# Side-chain requirements of a helical minibinder against an Rrf2 family regulator

The target was a bacterial transcriptional regulator of the Rrf2 family, and the sequence used may represent one domain of the protein.

Target sequence: MKISARGRYAVRGMLDVALNSRNFPTPLADISLRQAITISNLEQLFAKLRRAGLVRSVRGPGGGYFLAKAPHEITIADILRAVEEPLAPQAKTTDGEQEVAPGQRIDDLLIDVLWSRLTEQIRLMLESITLQDLVDEWEKSEPPGFIEHRYLFNI

The starting design was a 94-residue minibinder that met the target with two helices.

Starting binder sequence: GIQEEIARLKDLLYAVADRIEAIEGAIRLSYTLERLALQRMAEDGPESPDADQNERIYRGIQDRRRMFQQMLAEQQALWDRLKRRLDAARERAA

Backbone model:
């Protein structure tokens, strides 16, 4: 199984918004710079993500995107479906026309059954992984930052 | 009453302080994004088909930083006004 560049960019874009849009929306230009994804690709992907209800846009200077749902409410499967990425590969027997010896028909059937079971397990896994899971993994690898709170000390 | 005013002013000061912190964070991020934008301009070069877009991205980061700097000054002035009101209200209540 292989996730296309479109699927990978969509997941990376959504993760970027989840990490960077806490206080202000994230412009596509910022995602482009951080993730090395072209503006054109991001425009196409985020149009689809917005139509799927996964992000919302804010217009004007300082505009961009927020998540439309909490990260724990968004599965990786939701993201891939929104950008029309296949969640599991389709099994193929051969290129178009096929002539099959009797023993080969049985072997193709077993391969199709195994492929179907593998495909279902991959789909179930993608349905169980949330955007919050990716945020949590990213934050485990991020060192703690220093924050100065000058104004809070004077209330 | 005076105690309700004190509580309201404290809530407002906490909200303004949170907003100042967020704006300061956005300004810091703009310097990081500016460095990335300059790196992309250098890597692509002036004859790239993306050169005009890269320039617009760079200028957009600078424009947004100026906007945030203006917002910061406004919020800092608001914080100072609210703090003076809180201090005066606390004196009246003493």
């Amino acid at each position: 199984m292989k996730i296309s560049a479109r699927g990978r960019y969509a997941v990376r874009g959504m993760l970027d918004v989840a990490l960077n849009s806490r206080n202000f929306p994230t412009p596509l230009a910022d995602i482009s710079l951080r993730q090395a994804i072209t503006i054109s690709n991001l425009e196409q992907l985020f149009a689809k993500l917005r139509r799927a209800g996964l992000v919302r846009s804010v217009r004007g200077p300082g505009g961009g995107y927020f998540l439309a749902k909490a990260p724990h409410e968004i599965t990786i499967a939701d993201i891939l479906r929104a950008v029309e990425e296949p969640l599991a590969p389709q099994a193929k027997t051969t290129d178009g026309e096929q002539e099959v010896a009797p023993g080969q028909r049985i072997d193709d059937l077993l391969i199709d059954v195994l492929w179907s079971r593998l495909t279902e397990q991959i789909r179930l896994m993608l349905e169980s992984i949330t955007l919050q899971d990716l945020v949590d993994e990213w934050e485990k690898s991020e060192p703690p930052g220093f924050i100065e709170h000058r104004y809070l000390f004077n209330i | 009453g005076i105690q309700e005013e004190i509580a309201r002013l404290k809530d407002l000061l906490y909200a303004v302080a949170d907003r100042i912190e967020a704006i300061e964070g956005a300004i810091r991020l703009s310097y990081t994004l500016e460095r990335l934008a300059l790196q992309r301009m250098a890597e692509d070069g002036p004859e790239s088909p993306d050169a005009d877009q890269n320039e617009r991205i760079y200028r957009g980061i600078q424009d947004r930083r100026r906007m945030f700097q203006q917002m910061l000054a406004e919020q800092q002035a608001l914080w100072d006004r609210l703090k003076r009101r809180l201090d005066a209200a606390r004196e009246r209540a003493a």

The site drew on both ends of the target chain. Near the N-terminus, it ran from a loop bearing Asn23 and Phe24 through a helical stretch containing Asp30, Ser32 and Leu33, and on to Ile39. At the C-terminus, it extended from His149 to Ile155 and offered the hydrophobic side chains of Tyr151, Leu152 and Ile155.

All structures and effects described here were computed by comparing predicted complexes, and none was measured. Each variant was made from, and judged against, the best design available at that point, called the current lead.

## 1. D18Y

Asp18, in the binder's first helix, only grazed the target's Leu152. Its mutation to tyrosine appeared to improve predicted binding greatly, and the variant became the current lead. Tyr18 settled against Leu152. An aromatic ring can cover an exposed leucine far better than a short, charged carboxylate, which probably accounted for the gain.

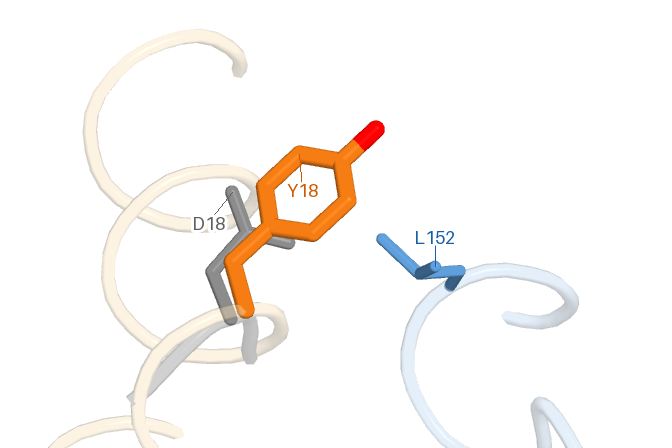
The D18Y mutation beside the target's Leu152, with the old side chain in gray, the new one in orange and the target residue in blue. Throughout, dashed lines are the polar contacts of just the one model drawn; the discussion ignores those that don't recur across predictions.

## 2. S30N

This mutation replaced Ser30, a first-helix residue of the binder with no persistent target contact. It pushed predicted binding downward and was discarded. Asn30 made no lasting contact either, but two were lost elsewhere: binder Ala22 with target Phe24, and binder Arg64 with target Pro27. The larger amide may have shifted the helices slightly, an indirect way of disturbing the interface.

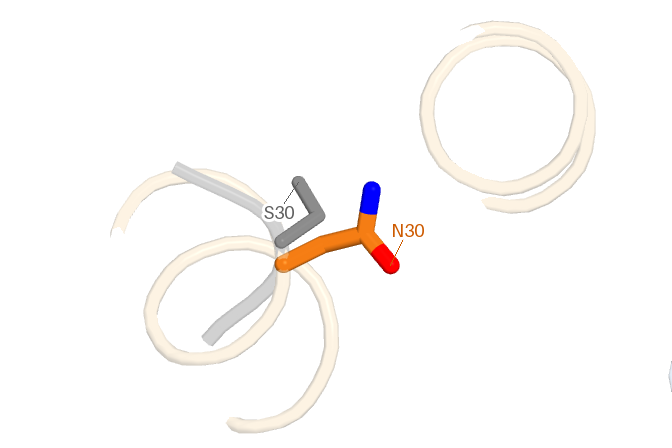
The S30N mutation, with no target residue close enough to be drawn.

## 3. R40T

The binder's Arg40, further along the first helix, hydrogen-bonded to both the backbone and side chain of target Ser32 and lay against target Leu33. Predicted affinity after R40T was sharply reduced, so arginine was retained. The variant could not be placed reliably on the target. Threonine presumably lacked both the reach to make those hydrogen bonds and the long aliphatic stem that had covered the leucine.

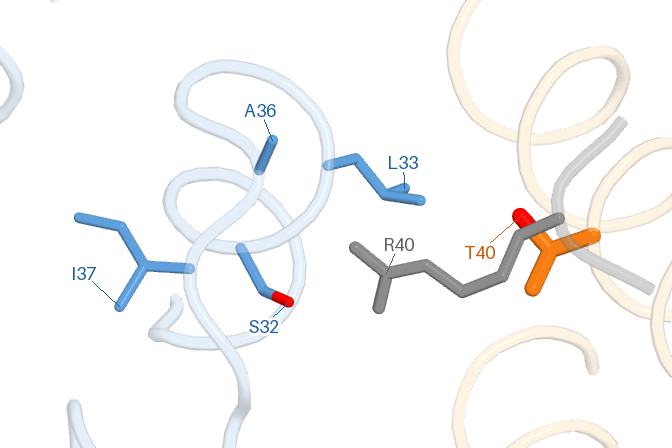
The R40T mutation with the target's Ser32, Leu33, Ala36 and Ile37.

## 4. Q76E

Gln76, in the binder's second helix, formed a hydrogen bond with target Tyr151. Relative to the current lead, Q76E neither raised nor lowered the expected affinity appreciably, and it was not adopted. Glu76 kept the hydrogen bond and also rested against the tyrosine. Both side chains have a similar length and can accept a hydrogen bond, which may have made them interchangeable.

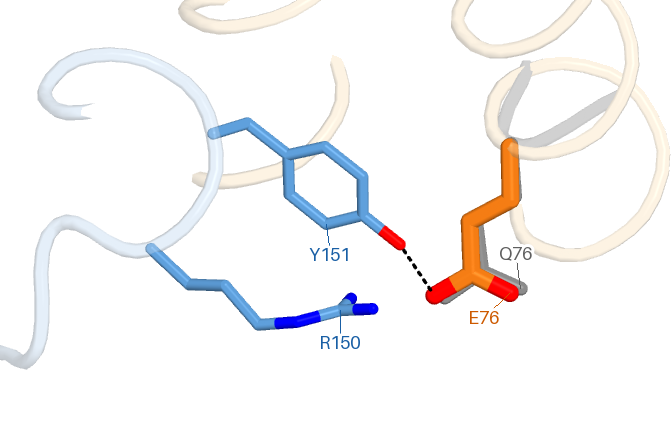
The Q76E mutation near the target's Arg150 and Tyr151.

## 5. S30N and Q76E

This variant combined mutations at the binder's Ser30, which had no regular target partner, and Gln76, which hydrogen-bonded to Tyr151. The pair probably impaired binding, according to the prediction, and was set aside. Glu76 engaged Tyr151 as before and added a salt bridge to target Arg150. However, Asn30 remained out of contact, and the two contacts lost with S30N alone disappeared again. Since Q76E alone had been neutral, S30N was the likely cause.

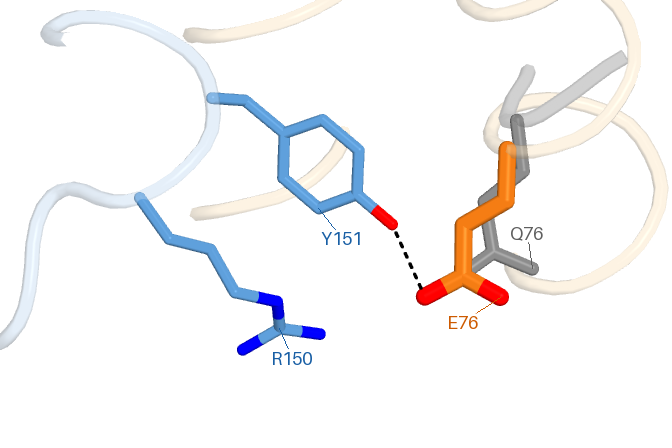
The Q76E mutation of the double variant, with the target's Arg150 and Tyr151.

## 6. Q3E and A22R

Both mutations lay in the binder's first helix, where Gln3 had no consistent target contact and Ala22 nestled against Asn23 and Phe24 of the target loop. Together they appeared to impair modelled binding severely, and neither was kept. Glu3 stayed clear of the target. Arg22 retained both contacts and gained a hydrogen bond to Asn23, but the binder's Met71 lost touch with Phe24. A bulky arginine may have crowded the packing around this ring, although neither mutation was tested alone.

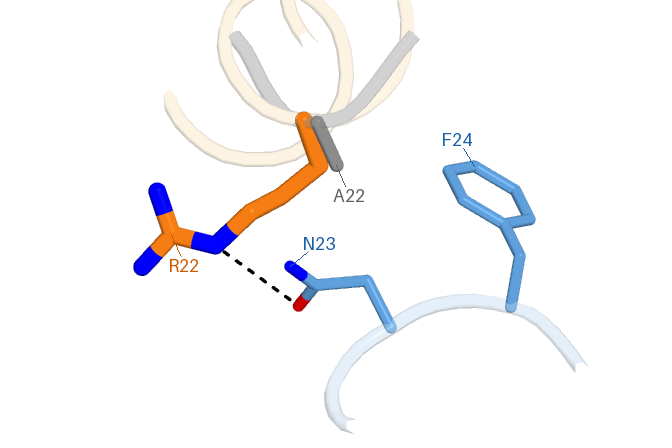
The A22R mutation beside the target's Asn23 and Phe24.

## 7. D80A

Asp80, in the binder's second helix, did not engage the target in any sustained way. D80A left predicted binding essentially where it was, and the current lead stood. Ala80 was equally uninvolved, suggesting that the interface did not depend on this negative charge.

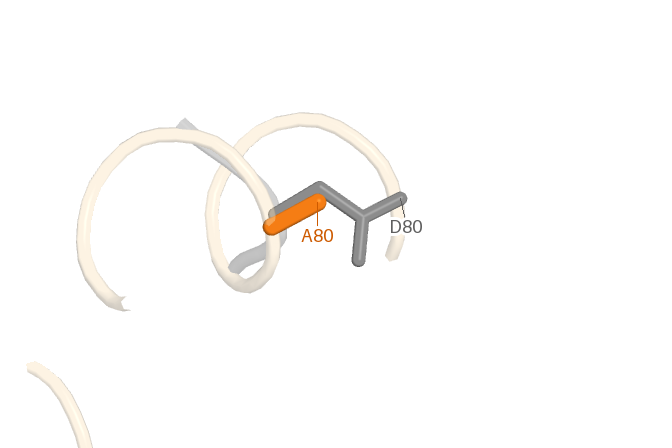
The D80A mutation, with no target residue near enough to be shown.

## 8. Y58L

The binder's Tyr58, also in the second helix, had no stable partner on the target. Computed affinity after Y58L was about unchanged, and the mutation was not carried forward. Leu58 found no partner either. Any structural role of the ring was apparently served adequately by leucine.

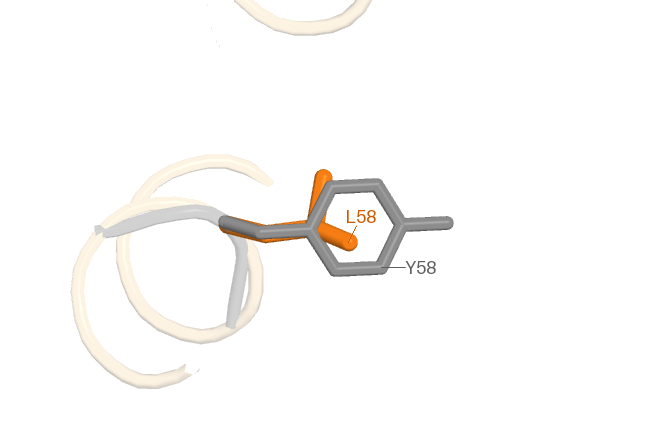
The Y58L mutation, with no target residue within drawing distance.

## 9. Q76E and E91A

Here the mutation of Gln76, the binder's hydrogen-bonding partner for Tyr151, was paired with one at Glu91, which lay out of contact near the binder's C-terminus. Relative to the current lead, predicted affinity was neither clearly higher nor clearly lower, so neither mutation was retained. Ala91 remained off the interface, while Glu76 contacted Tyr151 and again formed a salt bridge with Arg150. The cost of stripping water from the two charges may have offset their attraction.

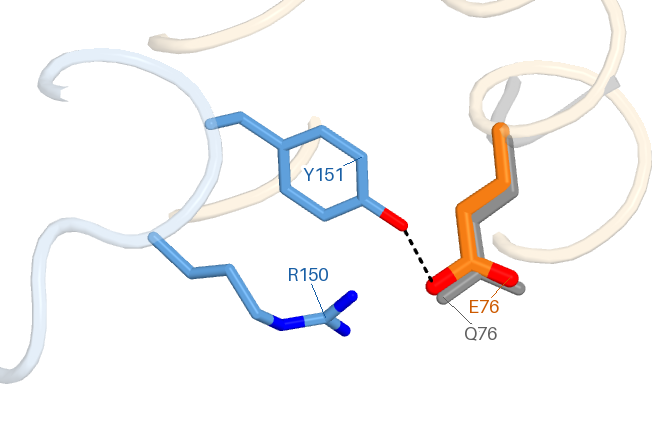
The Q76E mutation, made alongside E91A, with the target's Arg150 and Tyr151.

## 10. R85Q

Arg85, late in the binder's second helix, made no lasting contact with the target. R85Q probably made no difference to binding as modelled, and the current lead was kept. Gln85 likewise stayed off the interface, consistent with a position where charge mattered little.

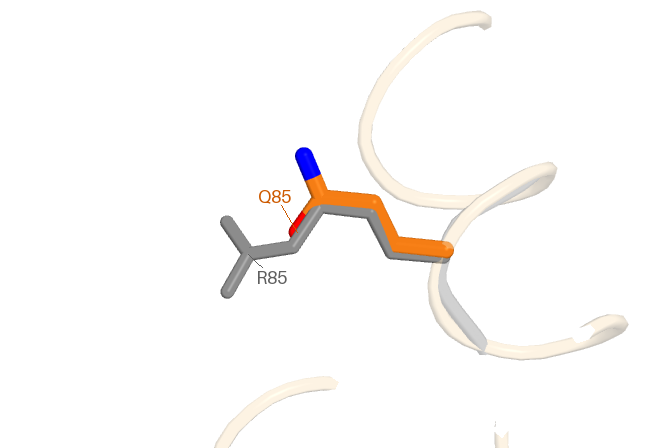
The R85Q mutation, with no target residue close enough to appear.

## 11. E24P

The binder's Glu24 had formed a salt bridge with target Arg150 in the starting design, but in the current lead it only brushed Tyr151. E24P appeared to weaken predicted binding drastically and was rejected. No dependable arrangement of the complex emerged. Proline lacks the amide hydrogen needed within a helix, so distortion of the first helix was a likelier explanation than loss of so light a contact.

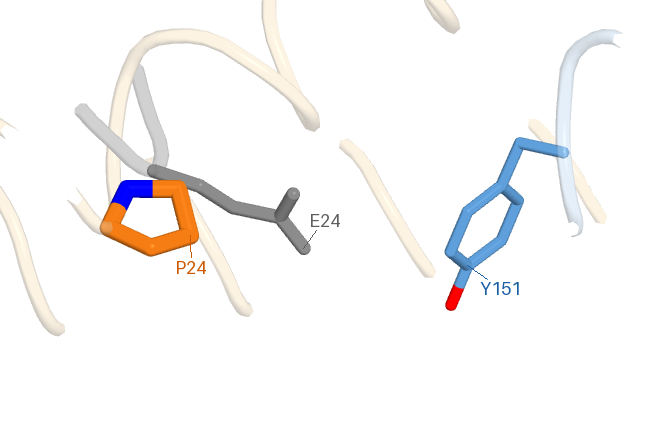
The E24P mutation near the target's Tyr151.

## 12. L33V

Leu33, in the binder's first helix, lay against the target's Asp30 and the target's own Leu33. L33V pushed expected binding steeply downward, and leucine was retained. The position of this variant on the target was uncertain. Valine is shorter and branches at the β-carbon, so it probably failed to fill the same space while also suiting the helix less well.

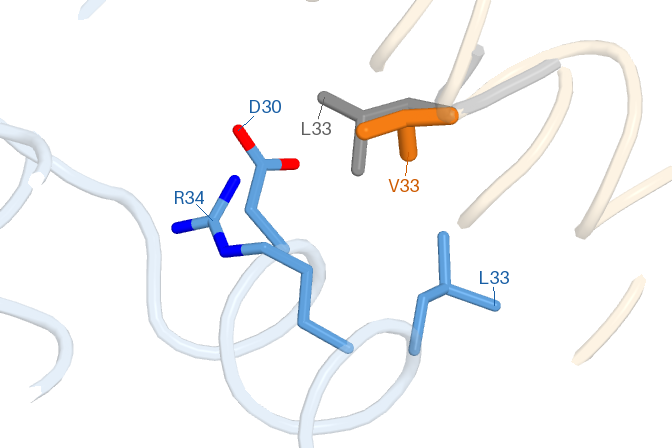
The L33V variant laid onto the earlier design's pose, with the target's Asp30, Leu33 and Arg34.

## 13. L29D and E55R

Leu29, in the binder's first helix, made glancing contact with target Arg34, whereas Glu55, in the second, had no regular target partner. Predicted affinity after L29D and E55R was improved, and this variant became the current lead. Neither new side chain held a target contact, but the binder's Leu36 now rested against Arg34. Asp29 may have provided a favorable charge near that arginine, although no salt bridge was seen. The gain could not be assigned to either mutation individually.

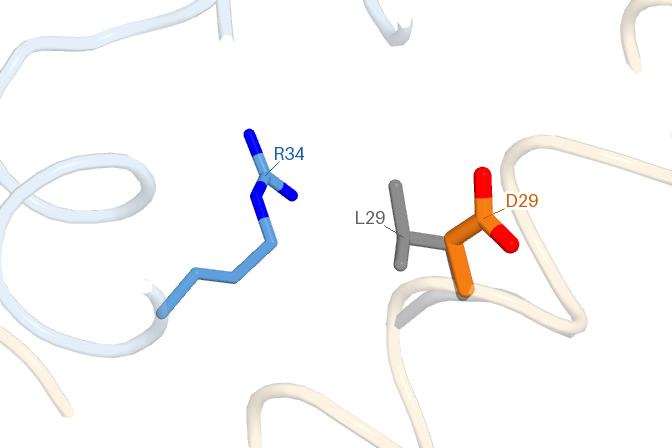
The L29D mutation near the target's Arg34.

## 14. I23V

Ile23, in the binder's first helix, was one of several residues surrounding target Phe24. Relative to the current lead, I23V neither raised nor lowered computed affinity to any notable degree, and it was not adopted. Val23 still met the ring, suggesting that the extra carbon of isoleucine was dispensable.

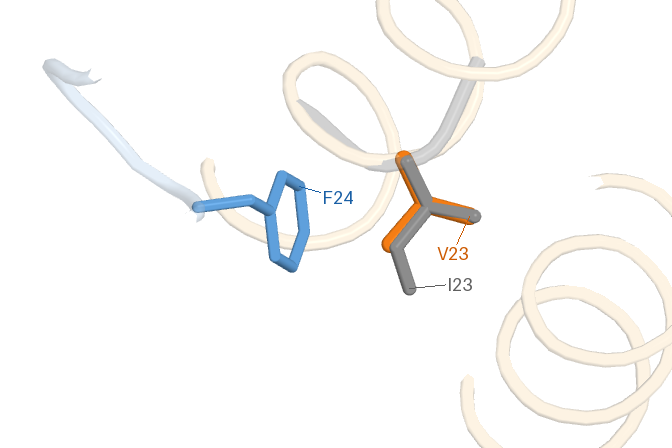
The I23V mutation beside the target's Phe24.

## 15. Y18I and I57L

The binder's Tyr18 covered target Leu152, while Ile57, in the second helix, contacted the target's Ala29, Leu33 and Ile39. The prediction was that Y18I with I57L probably impaired binding, and both were discarded. Each new side chain kept the same partners, but binder Ile23 lost its contact with target Phe24. Reduced coverage of Leu152 or altered branching at position 57 could have shifted the fit, but the two possibilities were not separated.

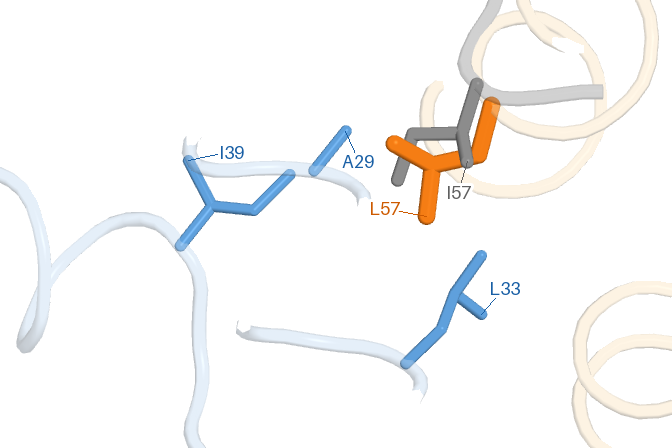
The I57L mutation with the target's Ala29, Leu33 and Ile39.

## The final design and the preferences of the target

The best design was variant 13, which carried D18Y, L29D and E55R. It was predicted to bind far better than the starting design, and its interface was modelled with confidence.

Final binder sequence: GIQEEIARLKDLLYAVAYRIEAIEGAIRDSYTLERLALQRMAEDGPESPDADQNRRIYRGIQDRRRMFQQMLAEQQALWDRLKRRLDAARERAA

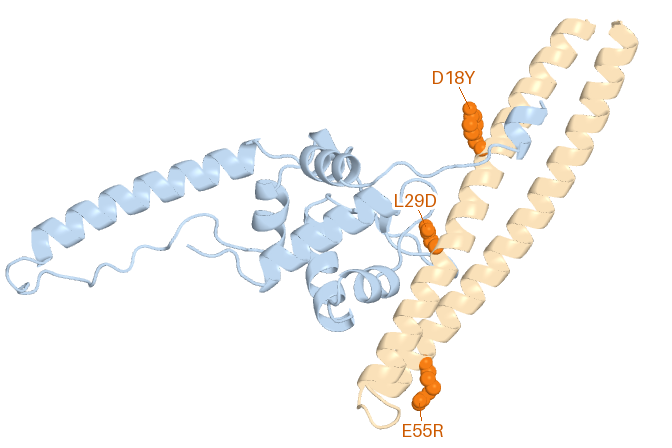
The final complex, with the target in pale blue, the binder in pale orange and the side chains that differ from the start as orange spheres.

The predictions favored hydrophobic coverage of three target patches. At the C-terminal patch, binder Tyr18 served much better than aspartate against Leu152, while the untested Leu13, Tyr14, Ala17, Ile20 and Trp79 covered the surrounding surface. Target Phe24 was enclosed by binder Ala22, Ile23, Ala26, Phe68 and Met71, with valine also acceptable at position 23. Target Leu33 was met by binder Leu33, Leu36, Ala37 and Ile57, together with Arg40, whose long side chain also hydrogen-bonded to target Ser32.

Among the other polar contacts, binder Glu21, Glu24 and Arg64 paired with target His149, Arg150 and Asp30, respectively, and either glutamine or glutamate at position 76 suited target Tyr151. Binder Asp29 and Arg55 were favored as a pair, whereas the mutations at positions 58, 80, 85 and 91 mattered little.

The predictions argued against shortening the binder's Leu33 or Arg40, placing proline within its first helix, or introducing asparagine at position 30. The pairs Q3E with A22R and Y18I with I57L were also disfavored. An added hydrogen bond or salt bridge did not in itself signal a better design, and the predictions favored preserving the close fit around the target's Phe24, Leu33 and Leu152.